The target is a RimJ/RimL family protein N-acetyltransferase from Eubacteriales.

Target sequence: MLRLRPFKPCDAQCVAQWCKDKDVYNKWGGMLIGEFPLSADDINKVYFEKNGHCEEPDNFYPMVAFDESGVVGHFIMRYIHGDNRVLRFGWVIVDNTKRGKRIGQNMLSLGLKYAFEILGVAEVTIGVFENNIPARKCYTSIGFHESPNIPAHMSEVDGEQWNTLELIITKEEFEKE

Starting antibody Fv, numbered sequentially along each chain: VH: QVQLVQSGAEVKKPGSSVKVSCKASGGTFRLYDLSWVRQAPGQGLEWMGWINPNTGRTNYAQKFQGRVIITADESSNTAYMELNSLKSEDTAVYYCAKIFWIQKFKKGGSDFEVKTIWGQGTMVTVSS VL: DIVLTQTPLSLPVSLGDQASISCRSSQSPPPIYGYPPLHWYLQKPGQSPKLLIYKVSDRASGVPDRFSGSGSGTDFTLKISRVEAEDLGVYFCSQEGRLQPITFGAGTKLELK

A model of the two together, with the target as the first chain:
């Protein structure tokens, strides 16, 4: 049975381990945290000393997903620039030894239920690299689609230009499912 | 590098239509909005509208609503601007342009660079 | 629509002068990715506009450091510390966005006395 809880400093070891592949590190956005390969200390410094790079105080809510085997996934939540109606998911990553078990879909579905039913937000957004096909399939399978309002942008990743797509799901869309 | 190359100059009679093309080279046509901006002789810049070639969504300036049609053909990386019911006041250079936001990663977060690409302009002259 | 009011519309200078151009918006431009999308272009005769300053104060690639932008809210300024012959032309401020019309100031012609 998959459940969510707040991220704790001891969970950073799991995330660092999942990011030992350079491609996973790049597509996760690990360069915002530290140099490859990431350490647990790099992650905890950004999350707990630098507020997850959030500009607004007390607006960084890191979460883990766990089951009987332990911690299997991680993502963060934050409100958009003090707008309590719009929540953003980010830094989504799962245990890669558990691929094919729908951990990402199940984790984010729990996150959407919490966001819409408990927090009462109107919209949830998430960014994803265009070339991150598994993540795009995961997000679209649970109802995310390209935002009509937030444009794509370019990113420089390891000397290359990658496109970042902005995805959205509204409360109304979530409730229709 | 991305370039925007426009069709050649046109001379039109009042009441007719003009269709200007803008062909993008490089790999950024599909995802990013393309705007049309015109400039009458000796005048300032006037935004007419944009299209997102990926979705087909358009947004038109109110002044041109009902007279302008902006389209895109992703297979040829070409956008088009058609202006109908031409008047002498429509005599102008017509530009296509794109604005890009480029995220730069750095220690301690990120920043954004902005770049623009403009076509060379297409002179449209409306005279009897 | 966000109206941009530039002053002055004509700015006669001698080479080596300082120059200052004001752009006032009718409302604060909504941010894009957290940044004010207020930009400055230079257009030389017979050429397309070229981006000079973006996000209020950042110089585009290849723009000399004698150009600086500043401002916040609704009031923005472009300064040239020492005008050179290549700086002559028309300067436009602009704001962008997806949900509102893109708008330009009327332009400021920088020209020799």
């Amino acid at each position: 049975m998959l459940r969510l809880r707040p991220f704790k400093p001891c969970d950073a070891q799991c995330v660092a381990q999942w990011c030992k592949d350079k491609d996973v590190y790049n597509k996760w956005g690990g360069m915002l945290i530290g140099e490859f390969p990431l350490s647990a200390d790099d992650i905890n410094k950004v999350y707990f000393e630098k507020n997850g790079h959030c500009e607004e105080p007390d607006n960084f809510y890191p979460m883990v997903a766990f089951d009987e085997s332990g911690v299997v996934g991680h993502f963060i939540m934050r409100y958009i620039h003090g707008d309590n109606r719009v929540l953003r998911f980010g830094w989504v990553i799962v245990d890669n030894t558990k691929r094919g078990k729908r951990i990402g879909q199940n984790m984010l579905s729990l996150g959407l239920k919490y966001a819409f039913e408990i927090l009462g937000v109107a919209e949830v957004t998430i960014g994803v690299f265009e070339n991150n096909i598994p993540a795009r399939k995961c997000y679209t399978s649970i109802g995310f689609h390209e935002s009509p309002n937030i444009p794509a942008h370019m990113s420089e990743v390891d000397g290359e230009q990658w496109n970042t797509l902005e995805l959205i799901i509204t409360k109304e869309e979530f409730e229709k499912e | 590098q991305v370039q925007l190359v426009q069709s050649g100059a046109e001379v039109k009679k009042p009441g007719s239509s003009v269709k200007v093309s803008c062909k993008a080279s490089g790999g950024t046509f599909r995802l990013y909005d393309l705007s049309w901006v015109r400039q009458a002789p000796g005048q300032g810049l006037e935004w007419m509208g944009w299209i997102n070639p990926n979705t087909g969504r358009t947004n038109y300036a109110q002044k041109f609503q009902g007279r302008v049609i902006i389209t895109a053909d992703e297979s040829s990386n070409t956008a088009y601007m058609e202006l109908n019911s031409l008047k002498s006041e429509d005599t102008a250079v017509y530009y296509c342009a794109k604005i890009f936001w480029i995220q730069k990663f750095k220690k301690g977060g990120s920043d954004f660079e902005v770049k623009t690409i403009w076509g060379q302009g297409t002179m449209v002259t409306v005279s009897s | 629509d966000i109206v941009l009011t530039q002053t002055p519309l004509s700015l006669p200078v001698s080479l080596g002068d300082q120059a200052s151009i004001s752009c006032r918006s009718s409302q604060s431009p909504p941010p894009i990715y957290g940044y004010p999308p207020l930009h400055w272009y230079l257009q030389k005769p017979g050429q397309s506009p070229k981006l000079l300053i973006y996000k209020v104060s950042d110089r585009a690639s290849g723009v000399p450091d004698r150009f600086s932008g500043s401002g916040s809210g609704t009031d923005f300024t472009l300064k040239i510390s020492r005008v050179e012959a290549e700086d002559l032309g028309v300067y436009f401020c602009s704001q962008e966005g997806r949900l509102q019309p893109i708008t330009f100031g009327a332009g400021t012609k920088l020209e020799l006395k």

All structures and binding effects described here are computed, and none is measured.

The first round combines VH Y32R with VL Q100R. VH Tyr32, in CDR-H1, lies against target Ala152, His153, Met154 and Asn163, hydrogen bonding to Asn163 and the His153 backbone. VL Gln100, in CDR-L3, has no lasting contact. The predicted outcome for engagement of the target is a loss. VH Arg32 trades the tyrosine's contacts for salt bridges to target Glu130 and Glu146, while VH Arg30 loses its own bridge to Glu130 and VH Leu31 leaves target Asn163 and Leu165. VL Arg100 finds no steady partner. The disturbance appears to centre on CDR-H1, and the starting design remains the incumbent.

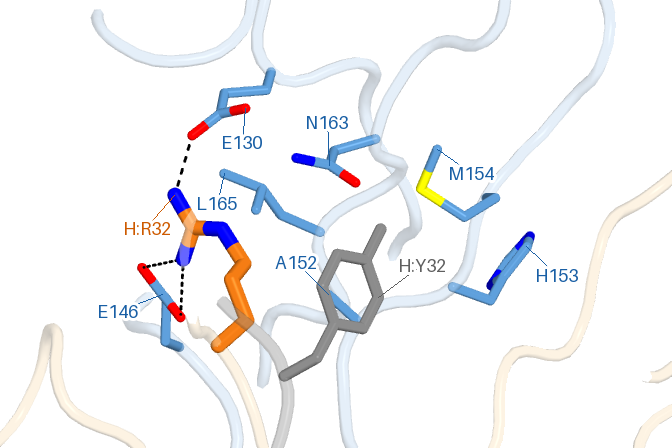
VH Y32R, with the old side chain in gray, the new one in orange, and target residues including Glu130, Glu146, His153 and Asn163 in blue. Throughout, dashed lines are the polar contacts of just the one model drawn; the discussion ignores those that don't recur across predictions.

Round 2 tests VH L31M/F105W. VH Leu31 rests against target Asn163 and Leu165, and VH Phe105, in CDR-H3, covers the target's helical Met31 and Leu32 along with Ser155 and Glu156. In silico, the pair should lower affinity. The methionine reaches target Glu130 but gives up Leu165. The tryptophan keeps most of the phenylalanine's partners and hydrogen bonds to the target's Glu156 backbone, yet VH Asn54 and Gln103 lose hydrogen bonds elsewhere. The bulkier ring may shift the binder, although either substitution could be responsible.

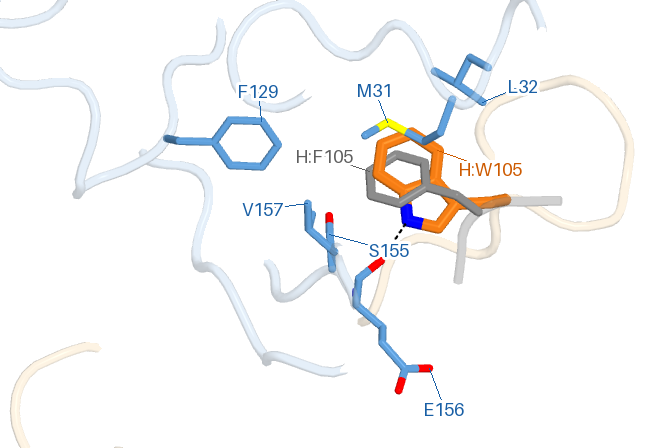
VH F105W beside target Met31, Leu32, Ser155 and Glu156.

Round 3 makes VH Y32R/Q103L. Like Tyr32, VH Gln103 engages the target strand running from His153 to Ser155. It hydrogen bonds to His153 and Ser155, and its backbone pairs with those of Met154 and Glu156. This variant is predicted to lose a great deal of affinity. VH Arg32 again turns to the glutamates, while VH Leu103 keeps only the Met154 backbone bond and contact with Ser155. Loosening the hold on one strand in two places may explain the size of the loss.

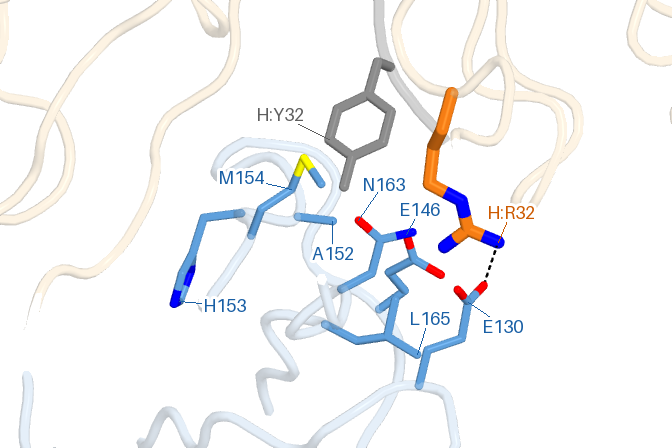
VH Y32R near target Glu130, Glu146, Met154 and Asn163.

Round 4 introduces VH I102Y/F112E in CDR-H3, where Ile102 touches target Met154 and Phe112 lies against target His153. Modelled binding worsens sharply. No reliable placement of the binder emerges, so the new contacts cannot be read. A large ring at VH 102 or a charge replacing the aromatic face at VH 112 could plausibly upset the fit.

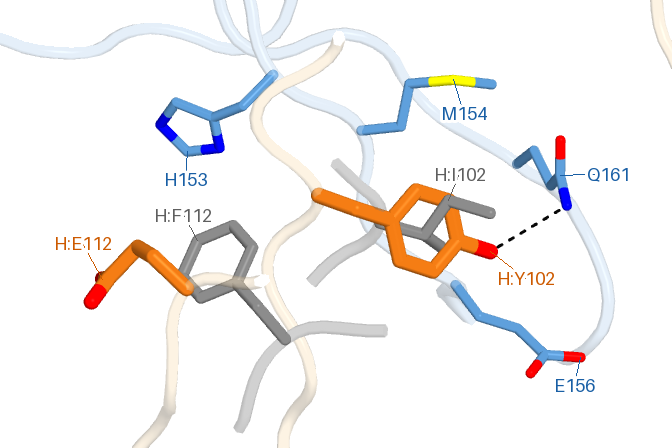
VH I102Y/F112E with target His153, Met154, Glu156 and Gln161.

Round 5 pairs VH L31R with VL R98N. VH Leu31 contacts target Asn163 and Leu165, while VL Arg98, in CDR-L3, hydrogen bonds to the target's Pro148 backbone and leans on Pro151. Introduced into this binder, the pair is a predicted setback. VH Arg31 forms salt bridges with target Glu130 and Glu146 but also approaches the like charge of target Arg136. VL Asn98 only grazes target Asn149. Repulsion, the shorter VL side chain, or both may outweigh the new bridges.

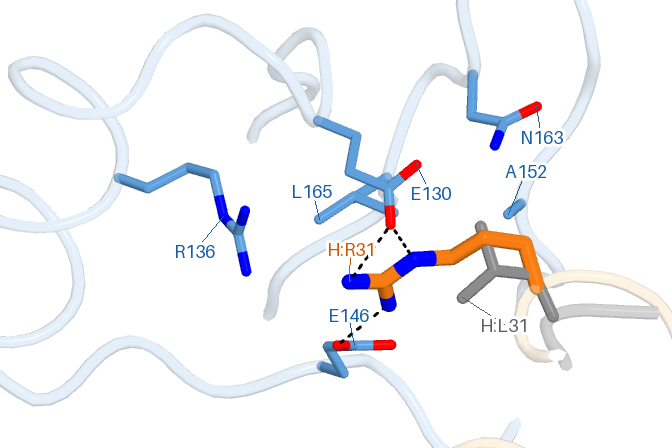
VH L31R among target Glu130, Arg136, Glu146 and Leu165.

Round 6 takes VH Y32R alone, removing the ring and hydroxyl that engage target Ala152 to Met154 and Asn163. The change seems to hurt computed binding. The salt bridges to target Glu130 and Glu146 return, and VH Leu31 again loses target Leu165. This substitution is therefore enough to cause a loss, probably because exposed ion pairs, which compete with water, repay less than a tyrosine that both packs and hydrogen bonds. The steeper fall in round 3 suggests that VH Q103L added a cost there.

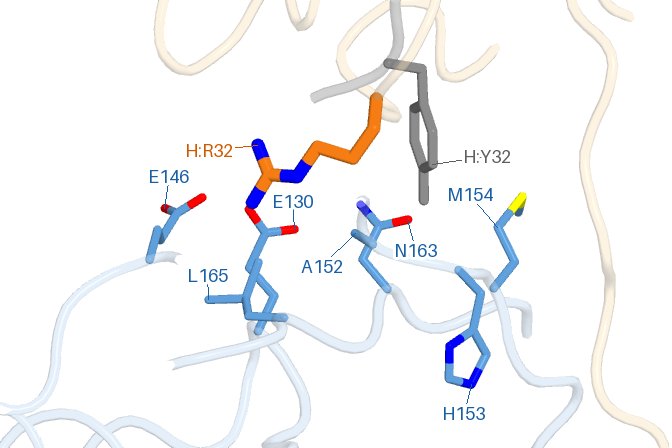
VH Y32R with target Glu130, Glu146, Ala152, His153, Met154 and Asn163.

Round 7 is VH W101G. The only steady contact of VH Trp101 is a main-chain hydrogen bond to target Met154. The predicted outcome is a large loss, and the complex no longer takes a dependable arrangement. Glycine could make the same bond, so the contacts do not explain this. The indole may instead support the CDR-H3 shape that presents the backbone to the target.

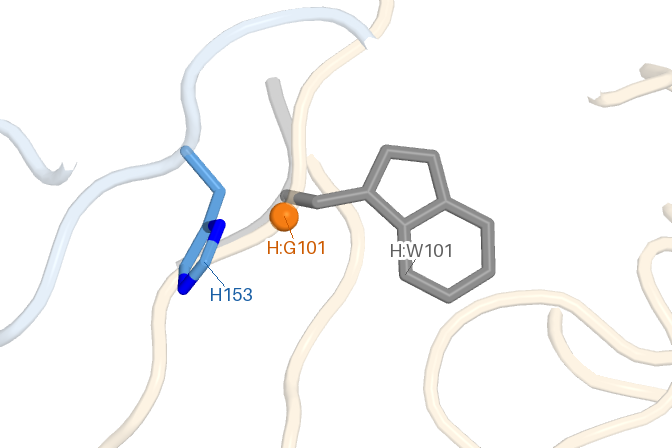
VH W101G next to target His153.

Round 8 tries the conservative pair VH I102L/F112Y, replacing residues that touch target Met154 and His153, respectively. In silico, it should lower affinity. Both contacts survive, and VH Leu102 also reaches target Ser155 and Gln161. However, VH Leu31 loses target Asn163 and Leu165, and VH Tyr32 loses its bond to the His153 backbone. Small changes of shape in CDR-H3 may thus unseat CDR-H1.

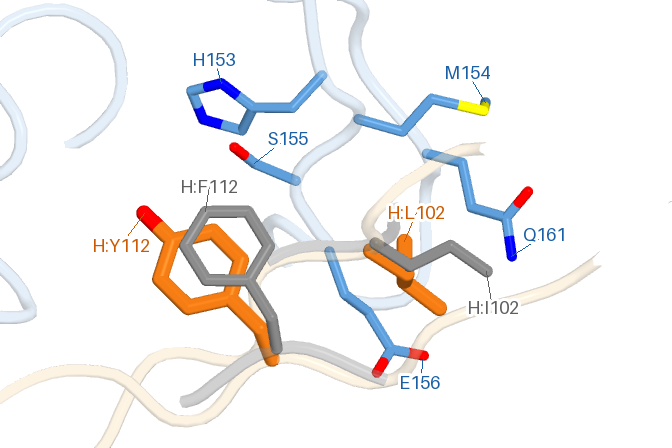
VH I102L/F112Y with target His153, Met154, Ser155 and Gln161.

Round 9 makes VL R98Y, replacing the arginine that meets target Pro148 and Pro151. The variant is expected to lose affinity. The tyrosine settles against target His81 and Ile150, and the hydrogen bond to the Pro148 backbone disappears. A long, flexible hydrogen-bond donor probably suits this target loop better than a rigid ring does.

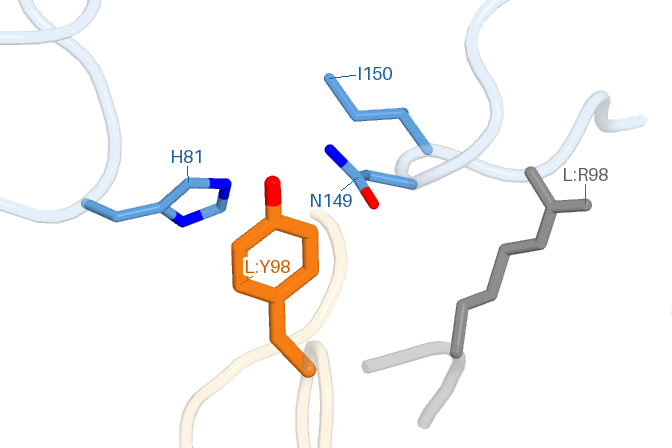
VL R98Y, with the old binder laid onto the new pose, near target His81, Asn149 and Ile150.

Round 10 joins VH F100R and VL Y33N. VH Phe100 contacts target Met154. VL Tyr33, in CDR-L1, lies against target His153 and hydrogen bonds to it and to the Pro151 backbone. Predicted binding worsens greatly, and the binder's position becomes uncertain. Arginine is a poor partner for methionine and asparagine lacks the tyrosine's reach, but their effects cannot be separated.

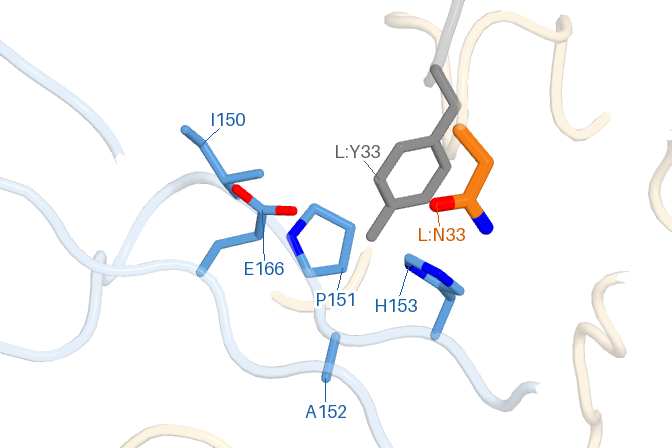
VL Y33N beside target Ile150, Pro151, His153 and Glu166.

Round 11 combines VH F105I with VL P101A. VH Phe105 spans target Met31, Leu32, Ser155 and Glu156, whereas VL Pro101 has no persistent contact. Introduced into this binder, the pair is a predicted improvement and becomes the incumbent. VH Ile105 touches only target Met31 and Leu32, and VL Ala101 stays clear of the target. VL Arg98 and Leu99 gain contact with target Pro148 as VH Arg57 loses it, and VH Gln103 drops its hydrogen bond to His153. A compact aliphatic side chain may suit the helical patch, or removing the proline may relax CDR-L3.

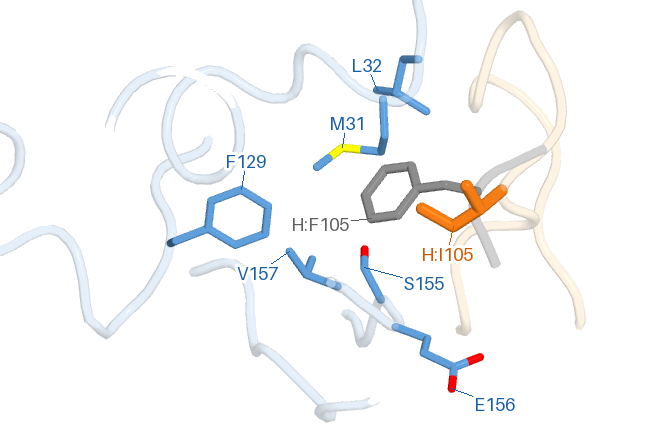
VH F105I with target Met31, Leu32, Ser155 and Glu156.

Round 12 tests VH W101R in the new incumbent, where the tryptophan's backbone still pairs with target Met154. The change seems to hurt modelled binding badly, leaving no trustworthy pose. Since arginine fares as poorly as glycine, length alone is apparently insufficient, and the loop probably depends on the broad aromatic ring.

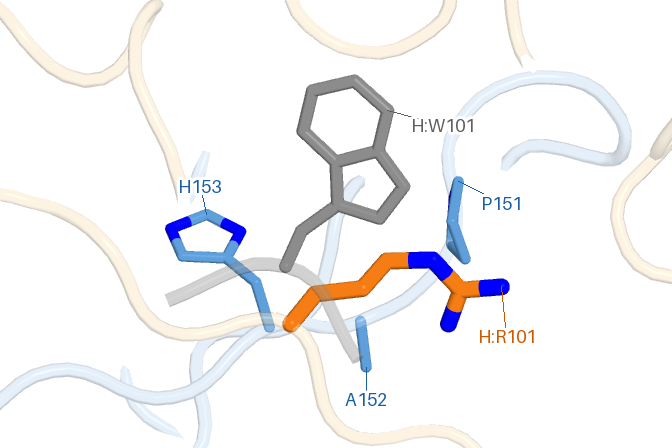
VH W101R near target Pro151, Ala152 and His153.

Round 13 makes VL Q100R alone, at a glutamine that still has no steady partner. The predicted outcome is an improvement, and the substitution is carried forward. VL Arg100 hydrogen bonds to the backbone of target Ser147 and Pro148 and lies along Pro148, Asn149 and Pro151. VL Leu99 gains a backbone bond to Asn149, while VL Arg98 largely withdraws. Guanidinium is well suited to a loop's exposed carbonyls. The same arginine made no such contacts in round 1, so its value may depend on the surrounding sequence, perhaps on the neighbouring VL Ala101.

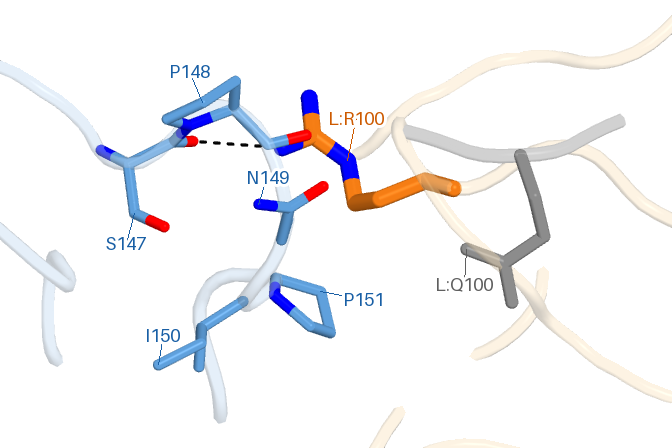
VL Q100R, with the old binder laid onto the new pose, along target Ser147 to Pro151.

Round 14 pairs VH Q103M with VL P31L. In the incumbent, VH Gln103 touches target His153 and hydrogen bonds to Ser155 and the Met154 backbone. VL Pro31, in CDR-L1, makes no regular contact. In silico, the pair should raise affinity, and it becomes the incumbent. VH Met103 keeps the backbone bond and rests against Ser155, while VL Leu31 reaches target His81. That added nonpolar contact may supply the gain. Leucine at VH 103 made contacts like the methionine's in round 3, so these alone do not account for the difference.

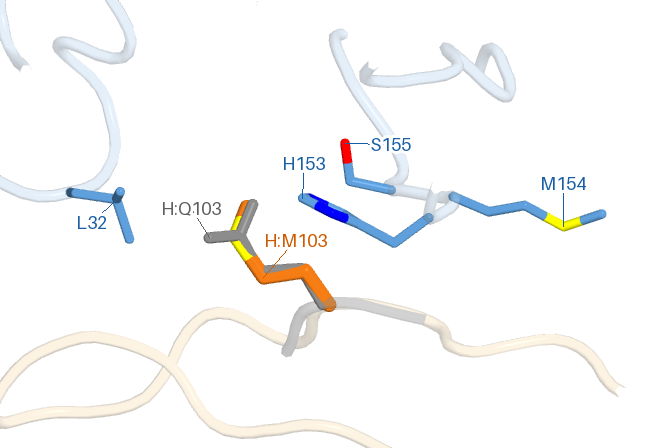
VH Q103M with target Leu32, His153, Met154 and Ser155.

Round 15 is VL R98K, at an arginine that now only brushes target Asn149. The variant is predicted to keep about the same affinity, and the incumbent stands. Lysine makes the same marginal contact. With VL Arg100 holding the target loop, this position probably matters less than before, and lysine also preserves its charge.

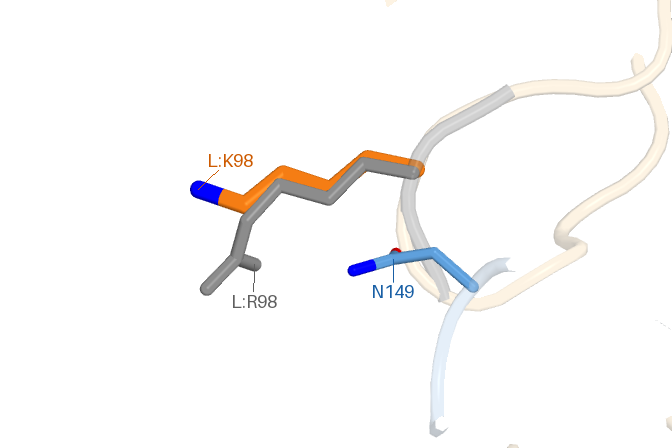
VL R98K beside target Asn149.

Round 16 combines VH S110L with VL G34P. VH Ser110 skims target Leu32, and VL Gly34 makes faint contact with target His81. Computed binding worsens markedly. VH Leu110 does settle against Leu32, but VL Pro34 has no steady contact and VL Leu31 loses His81. VH Tyr32 also loses its bond to the target's His153 backbone, and VH Met103 leaves Ser155. Proline may forbid a CDR-L1 conformation that glycine allows, though the leucine could equally displace CDR-H3.

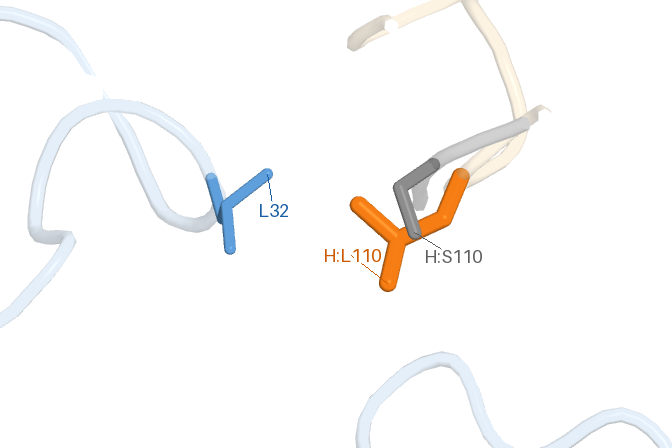
VH S110L next to target Leu32.

The best design is the incumbent from round 14, carrying VH Q103M/F105I and VL P31L/Q100R/P101A. It is predicted to bind far better than the starting design, with a confidently modelled interface.

Final sequence: VH: QVQLVQSGAEVKKPGSSVKVSCKASGGTFRLYDLSWVRQAPGQGLEWMGWINPNTGRTNYAQKFQGRVIITADESSNTAYMELNSLKSEDTAVYYCAKIFWIMKIKKGGSDFEVKTIWGQGTMVTVSS VL: DIVLTQTPLSLPVSLGDQASISCRSSQSPPLIYGYPPLHWYLQKPGQSPKLLIYKVSDRASGVPDRFSGSGSGTDFTLKISRVEAEDLGVYFCSQEGRLRAITFGAGTKLELK

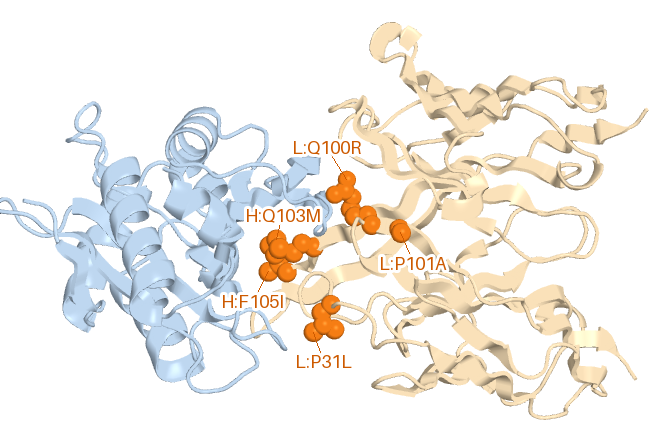
The whole final complex, with the target in pale blue, the binder in pale orange, and side chains that differ from the start as orange spheres.

The predictions favor a binder built around the target strand from His153 to Ser155. The backbones of VH 101 and 103 pair with target Met154, VH Phe100 and Ile102 supply nonpolar contact with that methionine, and VH Phe112 and VL Tyr33 meet target His153. The best-supported side-chain preferences are tryptophan at VH 101 and tyrosine at VH 32, since every replacement tested alone is predicted to weaken binding.

Around this core, the models favor an arginine at VL 100 to donate hydrogen bonds to the target's Ser147 and Pro148 backbone, with arginine or lysine at VL 98. They also favor aliphatic residues at the edges: VH Leu31 against target Leu165, VH Ile105 against the helical Met31 and Leu32, VH Met103 against Ser155, and VL Leu31 against His81. The evidence for these comes only from paired substitutions.

The predictions argue against trading CDR-H1 packing for salt bridges to target Glu130 and Glu146, against tyrosine at VL 98, and, less certainly, against charges in place of the core aromatics or proline at VL 34. A new contact appears worthwhile only when the binder's loops stay seated on the central strand.